Modifying a nanobody against a nuclear transport factor 2 family protein

The target is a nuclear transport factor 2 family protein from Bacteroidota.

Target sequence: METQVKNQEVESFNEYTAIAEALQPYLDAARTGNGSGMRSVWFDHAHIVGSLDGNFINVDAQAFANFIDEVGGSPNVQARIVSIDYAGRAASARVEFLDWGGVRYTDFFVLYKQDGQWKISGKVYDSHDRN

Starting nanobody, numbered sequentially along the chain: EVQLVESGGGLVRAGGSLRLSCAASLRSSNFYILLAGWFRQDPGKEREFVAAIFLEVGSTSYPDSVKGRFTISKDNARNAVYLQMNNLKPEDTAVYYCAVLLNSYTGSSVPKYWGQGTQVTVSS

In silico complex, binder last:
């Protein structure tokens, strides 16, 4: 009880920090091209749906990780987490990318906290500008 | 990576109002403020969440104890965050701290920073 009450009173930013940190390997993969290195931040069944250049993209997380490994990183990419919302063990986040392969993206993530760890369950995105 | 300076605290009678300000100065253009907020601390107690705002989209969050009485807002041109406190009660007496979460455009950490605190005292 003492520890539980203390945690509830001390820090509301802890969950925001934890969710932001859970997203970092994915965001880093955009810069580095290390798709295999970000795979563990996704649930096994996680899925990605979105569009690029008018094409519908519909792939699982493993296929997406493999694609990132194949195409390589975007060293000048800028990624911004612009909002995080959570309730209990469920969360969403919005990320804005500039210059990921010359393209601007808006990503919406949904996350779940399992065994104390936030992991990505899905991403829905759209691409903008220069496409 | 950031310097935070709070102001606007003081002594006020119950039912009164105060407006706190937090000015942020980023050391590097590689960082942005993901989230800013206010916490408060009574002597001998842990810090308590008061309000938060996401600077890009402007969405806000409050605990029930202050909802409807306190409003957090931002001024992106001044890189500042404000807490308007209305209908103050003696139990709102505390040191109020500005806090931010930073993130980098290219980095991997989400560091948290605190201001020095400003005293708010509400007399009955």
């Amino acid at each position: 009880m003492e520890t539980q009450v203390k945690n509830q009173e001390v820090e509301s930013f802890n969950e925001y920090t934890a969710i932001a940190e859970a997203l970092q390997p994915y965001l880093d993969a955009a810069r580095t091209g290390n798709g295999s290195g970000m795979r563990s931040v996704w649930f096994d069944h996680a899925h990605i749906v979105g569009s690029l250049d008018g094409n519908f993209i519909n792939v699982d997380a493993q296929a997406f990780a493999n694609f990132i490994d194949e195409v390589g990183g975007s060293p000048n990419v800028q990624a911004r987490i612009v909002s995080i919302d959570y309730a209990g063990r469920a969360a969403s986040a919005r990320v804005e990318f500039l210059d990921w392969g010359g393209v601007r993206y808006t990503d919406f993530f949904v996350l779940y906290k399992q065994d104390g760890q936030w992991k990505i369950s899905g991403k829905v995105y759209d691409s903008h500008d220069r496409n | 990576e950031v310097q935070l300076v709070e102001s606007g605290g003081g002594l006020v009678r119950a039912g009164g109002s105060l407006r706190l300000s937090c000015a942020a100065s980023l050391r590097s253009s590689n960082f942005y403020i993901l989230l800013a907020g206010w916490f408060r601390q009574d002597p001998g107690k842990e810090r308590e969440f008061v309000a938060a705002i996401f600077l890009e989209v402007g969405s806000t969050s409050y605990p029930d104890s202050v909802k409807g009485r306190f409003t957090i807002s931002k001024d992106n041109a001044r890189n500042a965050v404000y807490l308007q406190m209305n209908n103050l009660k003696p139990e709102d007496t505390a040191v109020y701290y500005c806090a931010v979460l930073l993130n980098s455009y290219t980095g991997s950490s989400v560091p948290k920073y605190w201001g020095q605190g400003t005293q708010v005292t509400v007399s009955s």

All structures and binding effects described here are computed, and none has been measured.

Step 1. The starting nanobody is the first template, the best design so far against which each variant is compared. The change is N30->S in CDR1, where the asparagine has no lasting contact with the target. Predicted binding is essentially unchanged, and the template stays. The serine makes no lasting contact either, which probably explains why either small polar residue serves.

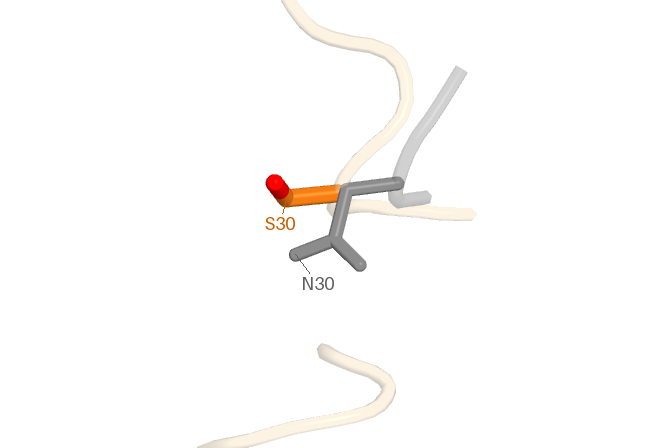
The binder's N30->S, with no target residue near enough to draw; close-ups show old side chains in gray, new ones in orange and target residues in blue. Each close-up shows one of several predicted models, with close polar atoms joined by dashes; the text goes by what most predictions agree on, which may be fewer bonds.

Step 2. G37->Y in CDR1 is combined with L101->I and S104->Q in CDR3. G37 grazes the target's F13, L101 rests against its F13 and Y16, and S104 brushes its A79. The variant ranks far worse and is dropped. No reliable complex is predicted, so its contacts are unknown. A tyrosine may not fit where glycine lay so close to F13, but the three changes cannot be separated.

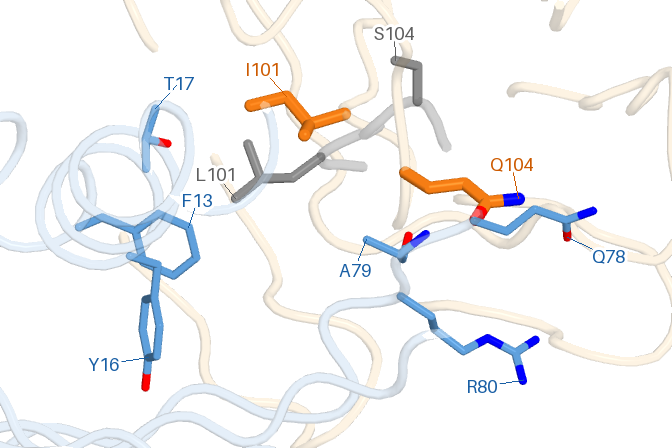
The binder's L101->I and S104->Q, with target residues F13, Y16, T17, Q78, A79 and R80.

Step 3. The changes are Y32->W and L34->I in CDR1 and Y105->I in CDR3, all facing one target strand. Y32 lies against R80 and hydrogen-bonds to the backbone of I81, whose side chain L34 touches. Y105 covers the target's Q78 and R80 and pairs its backbone with that of A79. Predicted binding is much weaker, and the template is kept. The variant has no dependable placement, perhaps because several supports along this strand are disturbed at once.

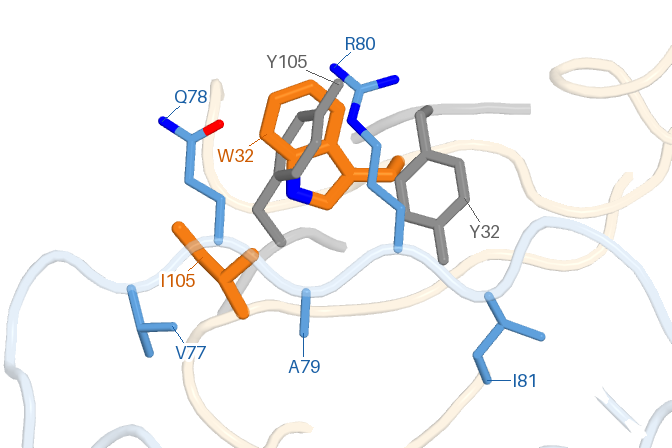
The binder's Y105->I and Y32->W, with target residues V77 to I81.

Step 4. E56->D shortens an acidic CDR2 side chain that forms a salt bridge with the target's R80 and touches its V82. Predicted affinity increases, and this variant becomes the template. Aspartate keeps both contacts, and the binder's Y105 gains a hydrogen bond to R80. The shorter, less flexible acid may hold the arginine where the tyrosine can also reach it.

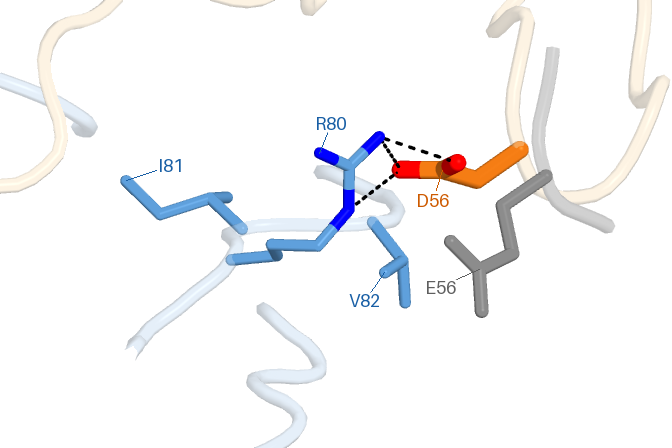
The binder's E56->D, with target residues R80, I81 and V82.

Step 5. F54->L replaces a CDR2 ring that sits against the target's Y16, S83 and I84. The variant ranks about level with the template and is not adopted. Leucine retains Y16 and I84, while the binder's V57 takes over S83 and its F49 and S61 engage the target's S12. The binder's L101, however, leaves F13 and Y16. These shifts may cancel, and an aromatic ring appears unnecessary at position 54.

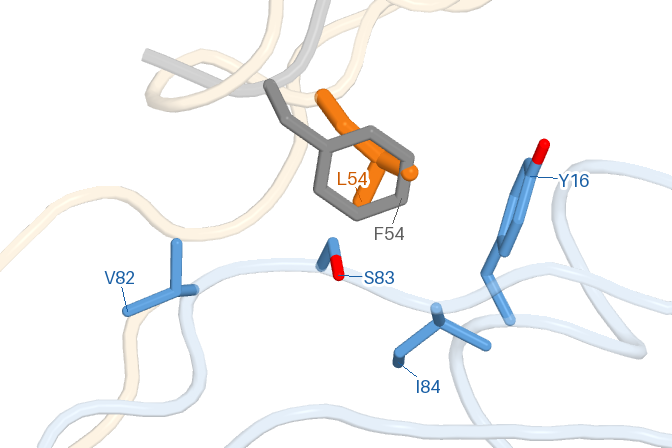
The binder's F54->L, with target residues Y16, V82, S83 and I84.

Step 6. D56->L and V57->D in CDR2 accompany S104->G in CDR3. D56 holds the salt bridge to the target's R80, V57 contacts its V82, and S104 now lightly touches its Q24. Predicted affinity decreases sharply, so the template stands. L56 still meets R80 and V82 but cannot pair with a charge, and the hydrogen bond from the binder's Y105 to R80 disappears. D57 gains a hydrogen bond to the target's S83, yet puts a charge beside nonpolar V82. Either effect could be costly, as could the flexibility of glycine.

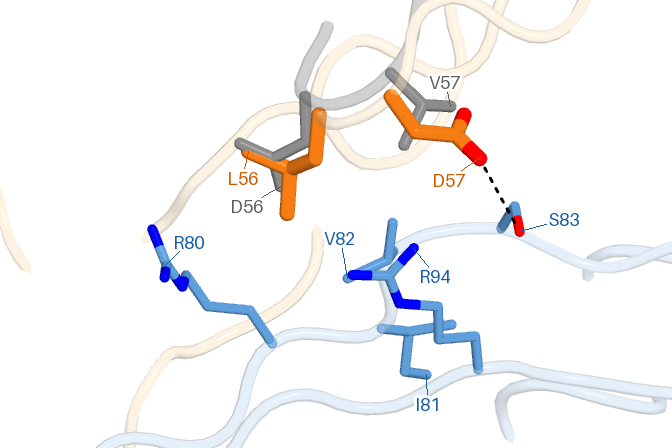
The binder's D56->L and V57->D, with target residues R80 to S83 and R94.

Step 7. G37->P in CDR1 joins A99->Y and S104->D in CDR3. G37 and A99 both skim the target's F13, and S104 skims its Q24. The design is predicted to bind far worse and is discarded. It yields no trustworthy complex. Proline restricts the backbone and tyrosine needs much more room than alanine, so the space that receives F13 may be distorted.

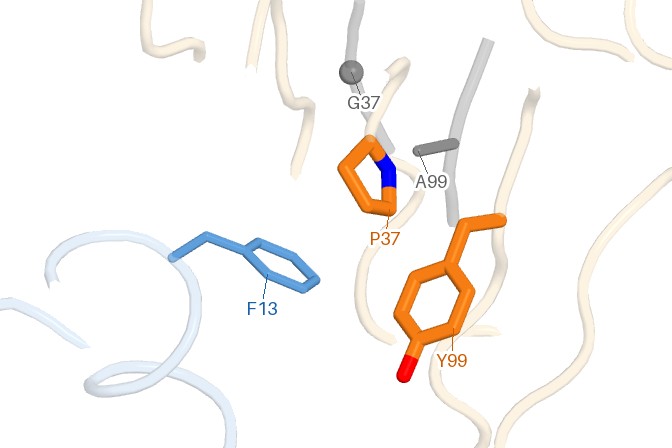
The binder's A99->Y and G37->P, with target residue F13.

Step 8. This step makes A36->G and G37->D in CDR1 and V110->A in CDR3. The first two residues only graze the target's F13, whereas V110 lies on its helical A20 and E21, with a backbone hydrogen bond to E21. Predicted binding is far weaker, leaving the template in place. The binding geometry is uncertain, but a charge near the F13 ring and less nonpolar surface against the helix are both plausible costs.

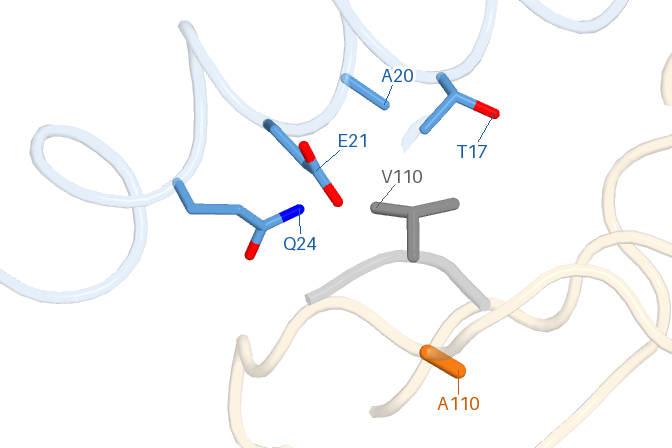
The binder's V110->A, laid onto the template's pose, with target residues T17, A20, E21 and Q24.

Step 9. Y32->W in CDR1, D56->I in CDR2 and N103->F in CDR3 each replace a polar partner of the target. Y32 bonds to the I81 backbone, D56 pairs with R80, and N103 hydrogen-bonds to Q24. The variant ranks much worse and is set aside. All these bonds are lost, although W32 and I56 still touch R80 and F103 spreads across the target's Q24, L27, A79 and I81. The added nonpolar contact apparently cannot replace the polar interactions.

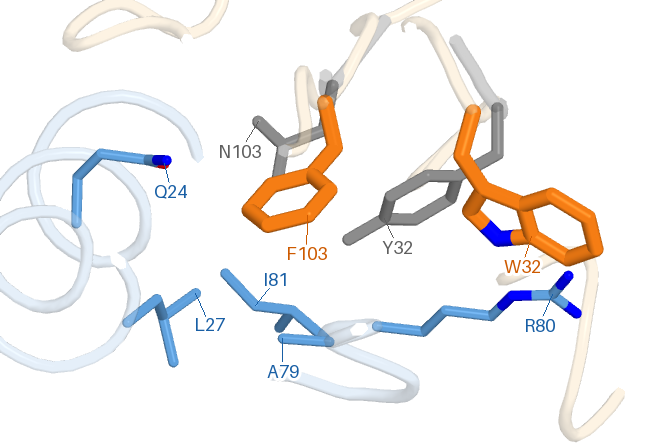
The binder's N103->F and Y32->W, with target residues Q24, L27, A79, R80 and I81.

Step 10. L35->D in CDR1 comes with L101->F and N103->T in CDR3. Both leucines rest on the target's F13 and Y16, and N103 bonds to its Q24. Predicted affinity decreases greatly, and the template is retained. No credible complex emerges. Burying aspartate against aromatic rings is usually unfavorable, making it a likely, though unproven, contributor.

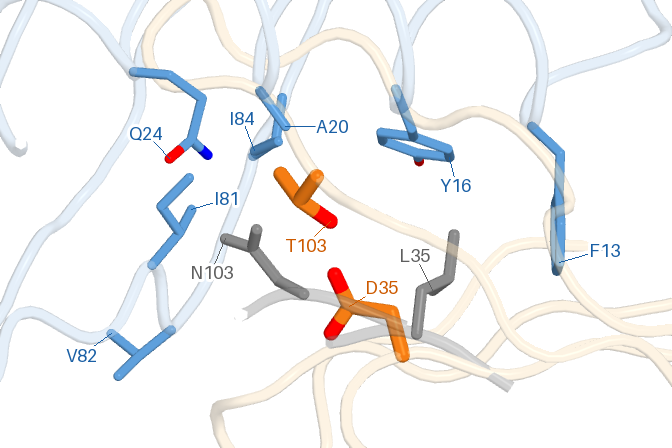
The binder's N103->T and L35->D, laid onto the template's pose, with target residues including F13, Y16, Q24 and I81.

Step 11. The changes are D56->E and V57->S in CDR2 and S104->G in CDR3. D56 pairs with the target's R80, V57 leans on its V82, and S104 brushes its Q24. This combination is predicted to bind much worse and is not kept. E56 preserves the salt bridge, but S57 only grazes V82 and S83. Reversing step 4 probably accounts for part of the loss. Like step 6, this variant also gives up both V57 and S104, so either may matter.

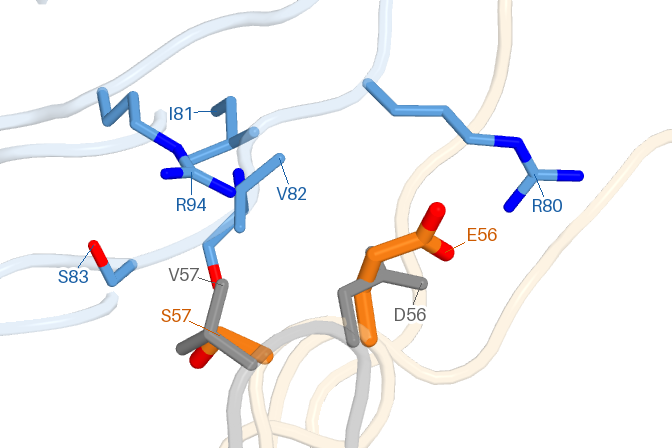
The binder's D56->E and V57->S, with target residues R80 to S83 and R94.

Step 12. F54->L returns in CDR2, with S108->T and P111->Q in CDR3. F54 contacts the target's Y16, S83 and I84, S108 lightly meets its E21 and Q24, and P111 has no stable partner. Predicted binding is stronger, and all three changes enter the template. The CDR2 contacts rearrange as in step 5, and the binder's L101 moves to the target's T17. T108 grazes the target's Q24, D28 and R31, while Q111 stays free. Since F54->L alone was neutral, the CDR3 changes probably contribute, though their contacts do not show how.

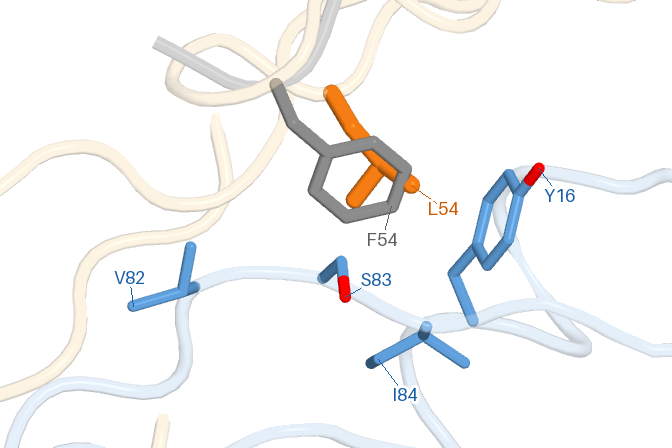
The binder's F54->L, with target residues Y16, V82, S83 and I84.

Step 13. F31->G in CDR1, S59->T in CDR2 and K112->R in CDR3 are made together. Of the old residues, only K112 steadily touches the target, at F13. Predicted affinity hardly moves, and the template stays. R112 keeps F13 and adds a hydrogen bond to the target's N14, T59 brushes its Y16, and G31 has no partner. The new bond may be worth little, or another change may offset it.

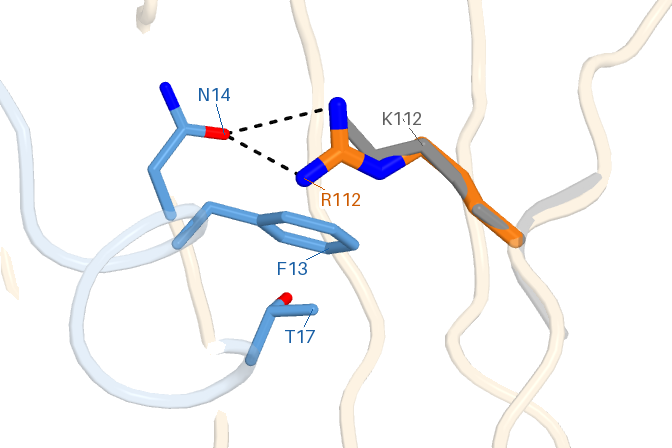
The binder's K112->R, with target residues F13, N14 and T17.

Step 14. L54->Y and D56->V in CDR2 are paired with N103->S in CDR3. L54 meets the target's Y16 and I84, D56 pairs with its R80, and N103 now only skims its Q24, L27 and I81. The variant ranks far below the template and is abandoned. Its placement is unreliable, but loss of the acid at 56 is a reasonable suspect, as in steps 6 and 9.

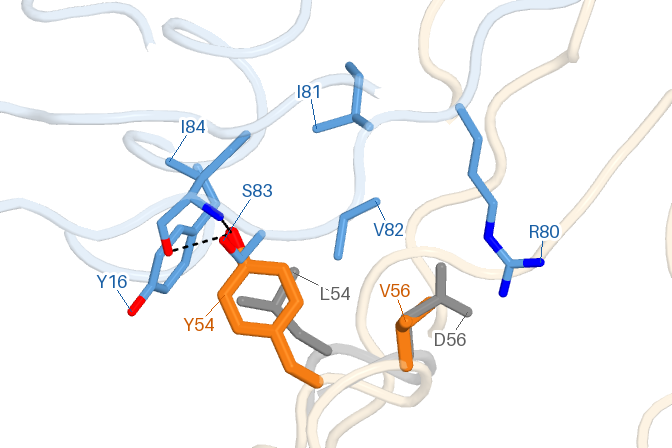
The binder's L54->Y and D56->V, with target residues Y16 and R80 to I84.

Step 15. The sole change is Y32->L, at the CDR1 tyrosine that lies along the target's R80 and bonds to its I81 backbone. Predicted binding is much weaker, so the tyrosine stays. Leucine still touches R80 but cannot make the side-chain hydrogen bond. The binder's Y105 also loses its backbone pairing with the target's A79, and V110 leaves E21. New bonds from the binder's N103 to I81 and V110 to Q24 do not compensate. Y32 thus seems both to anchor the strand and to help position CDR3.

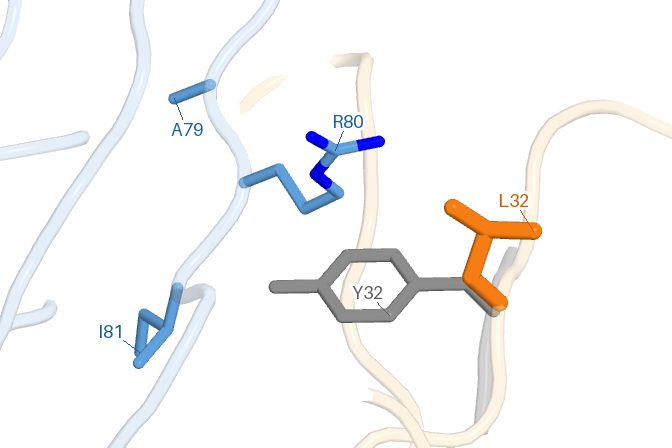
The binder's Y32->L, with target residues A79, R80 and I81.

Step 16. F31->G in CDR1 and K112->R in CDR3 reappear, now with N103->A in CDR3. F31 has no steady contact, K112 rests on the target's F13, and N103 grazes its Q24, L27 and I81. The variant ranks better and becomes the template. R112 again bonds to the target's N14, A103 makes no lasting contact, and the binder's S109 gains a backbone hydrogen bond to Q24. Trimming residue 103 may let the loop settle against the helix. However, this variant also lacks the S59->T of step 13, so the credit is uncertain.

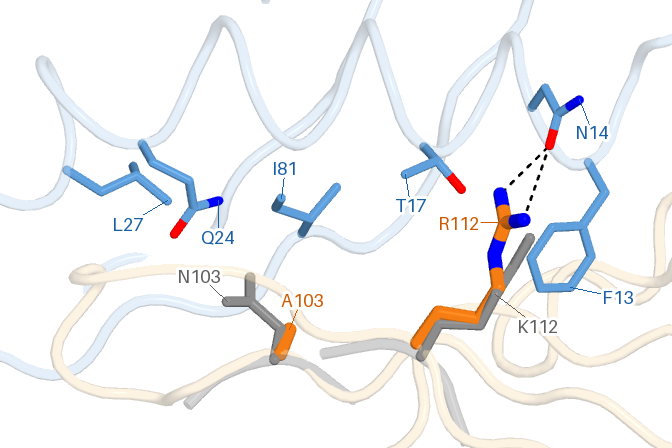
The binder's K112->R and N103->A, with target residues F13, N14, T17, Q24, L27 and I81.

Step 17. Y32->K in CDR1, S61->P in CDR2 and T108->Y in CDR3 are combined. Y32 holds the target's R80 and I81, S61 hydrogen-bonds to its S12, and T108 brushes its Q24, D28 and R31. Predicted affinity decreases steeply, and the template is unchanged. No dependable complex forms in the model. Losing Y32 could suffice, judging by step 15, and lysine would also bring a like charge near R80.

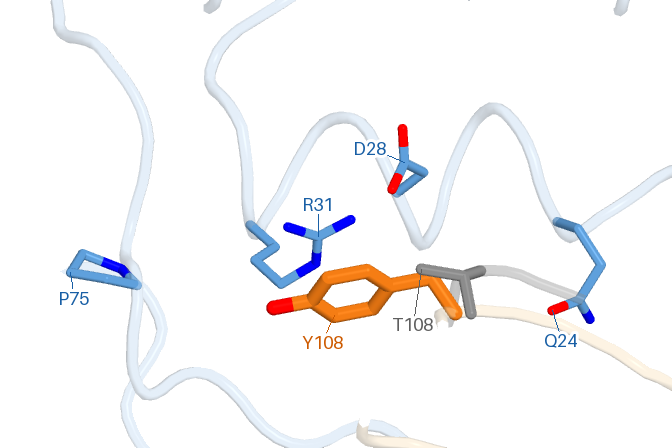
The binder's T108->Y, laid onto the template's pose, with target residues Q24, D28, R31 and P75.

Step 18. L101->V, Y105->K and R112->P all fall in CDR3. L101 touches the target's T17, Y105 engages its Q78, A79 and R80, and R112 meets its F13 and N14. The design is predicted to bind far worse and is not carried forward. V101 shifts to F13, K105 keeps only the backbone pairing with A79, and P112 loses touch with the target. The bond from the binder's S109 to Q24 also goes. Weakening contacts with both strand and helix probably explains the drop.

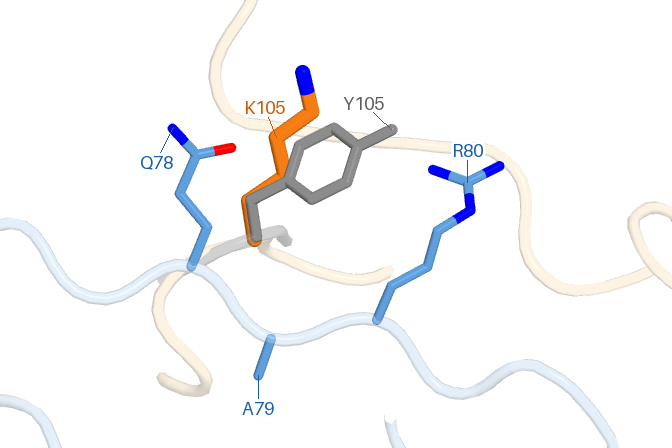
The binder's Y105->K, with target residues Q78, A79 and R80.

The best design is the template from step 16, which carries F31->G, F54->L, E56->D, N103->A, S108->T, P111->Q and K112->R. It is predicted to bind far better than the starting nanobody, and its interface is modelled with confidence.

Final sequence: EVQLVESGGGLVRAGGSLRLSCAASLRSSNGYILLAGWFRQDPGKEREFVAAILLDVGSTSYPDSVKGRFTISKDNARNAVYLQMNNLKPEDTAVYYCAVLLASYTGTSVQRYWGQGTQVTVSS

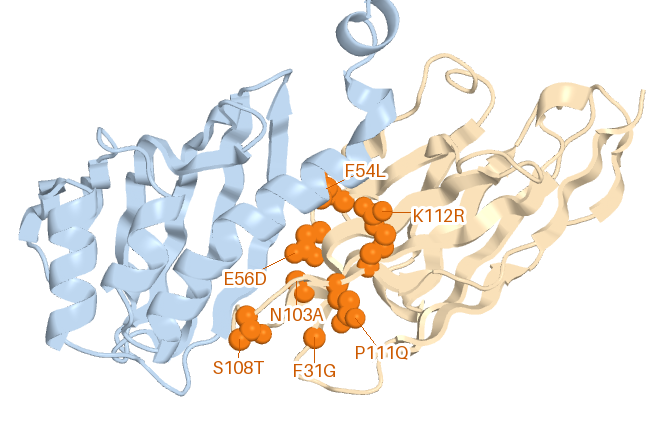
The final complex, with the target in pale blue, the binder in pale orange and side chains that differ from the start as orange spheres.

On the target strand from Q78 to I84, the predictions favor a binder that surrounds R80 with tyrosines at 32 and 105 and an acid at 56, aspartate in preference to glutamate. Single changes support the choices at 32 and 56. Nonpolar L34, V57 and either leucine or phenylalanine at 54 cover the target's I81, V82 and I84.

On the target's helical surface, the favored designs enclose F13 with the binder's L35, F39, F49 and A52 and keep small residues at 36, 37 and 99. The binder's L101 and V110 lie along the helix, while S61, S109 and R112 supply hydrogen bonds to the target's S12, Q24 and N14. Alanine is compatible with position 103, and positions 30 and 31 appear tolerant.

The predictions argue against replacing Y32. With less certainty, since the evidence comes from combined changes, they also argue against removing the acid at 56, putting polar residues at 57, bringing positive charge near the target's R80, or placing bulk or negative charge in the space around its F13.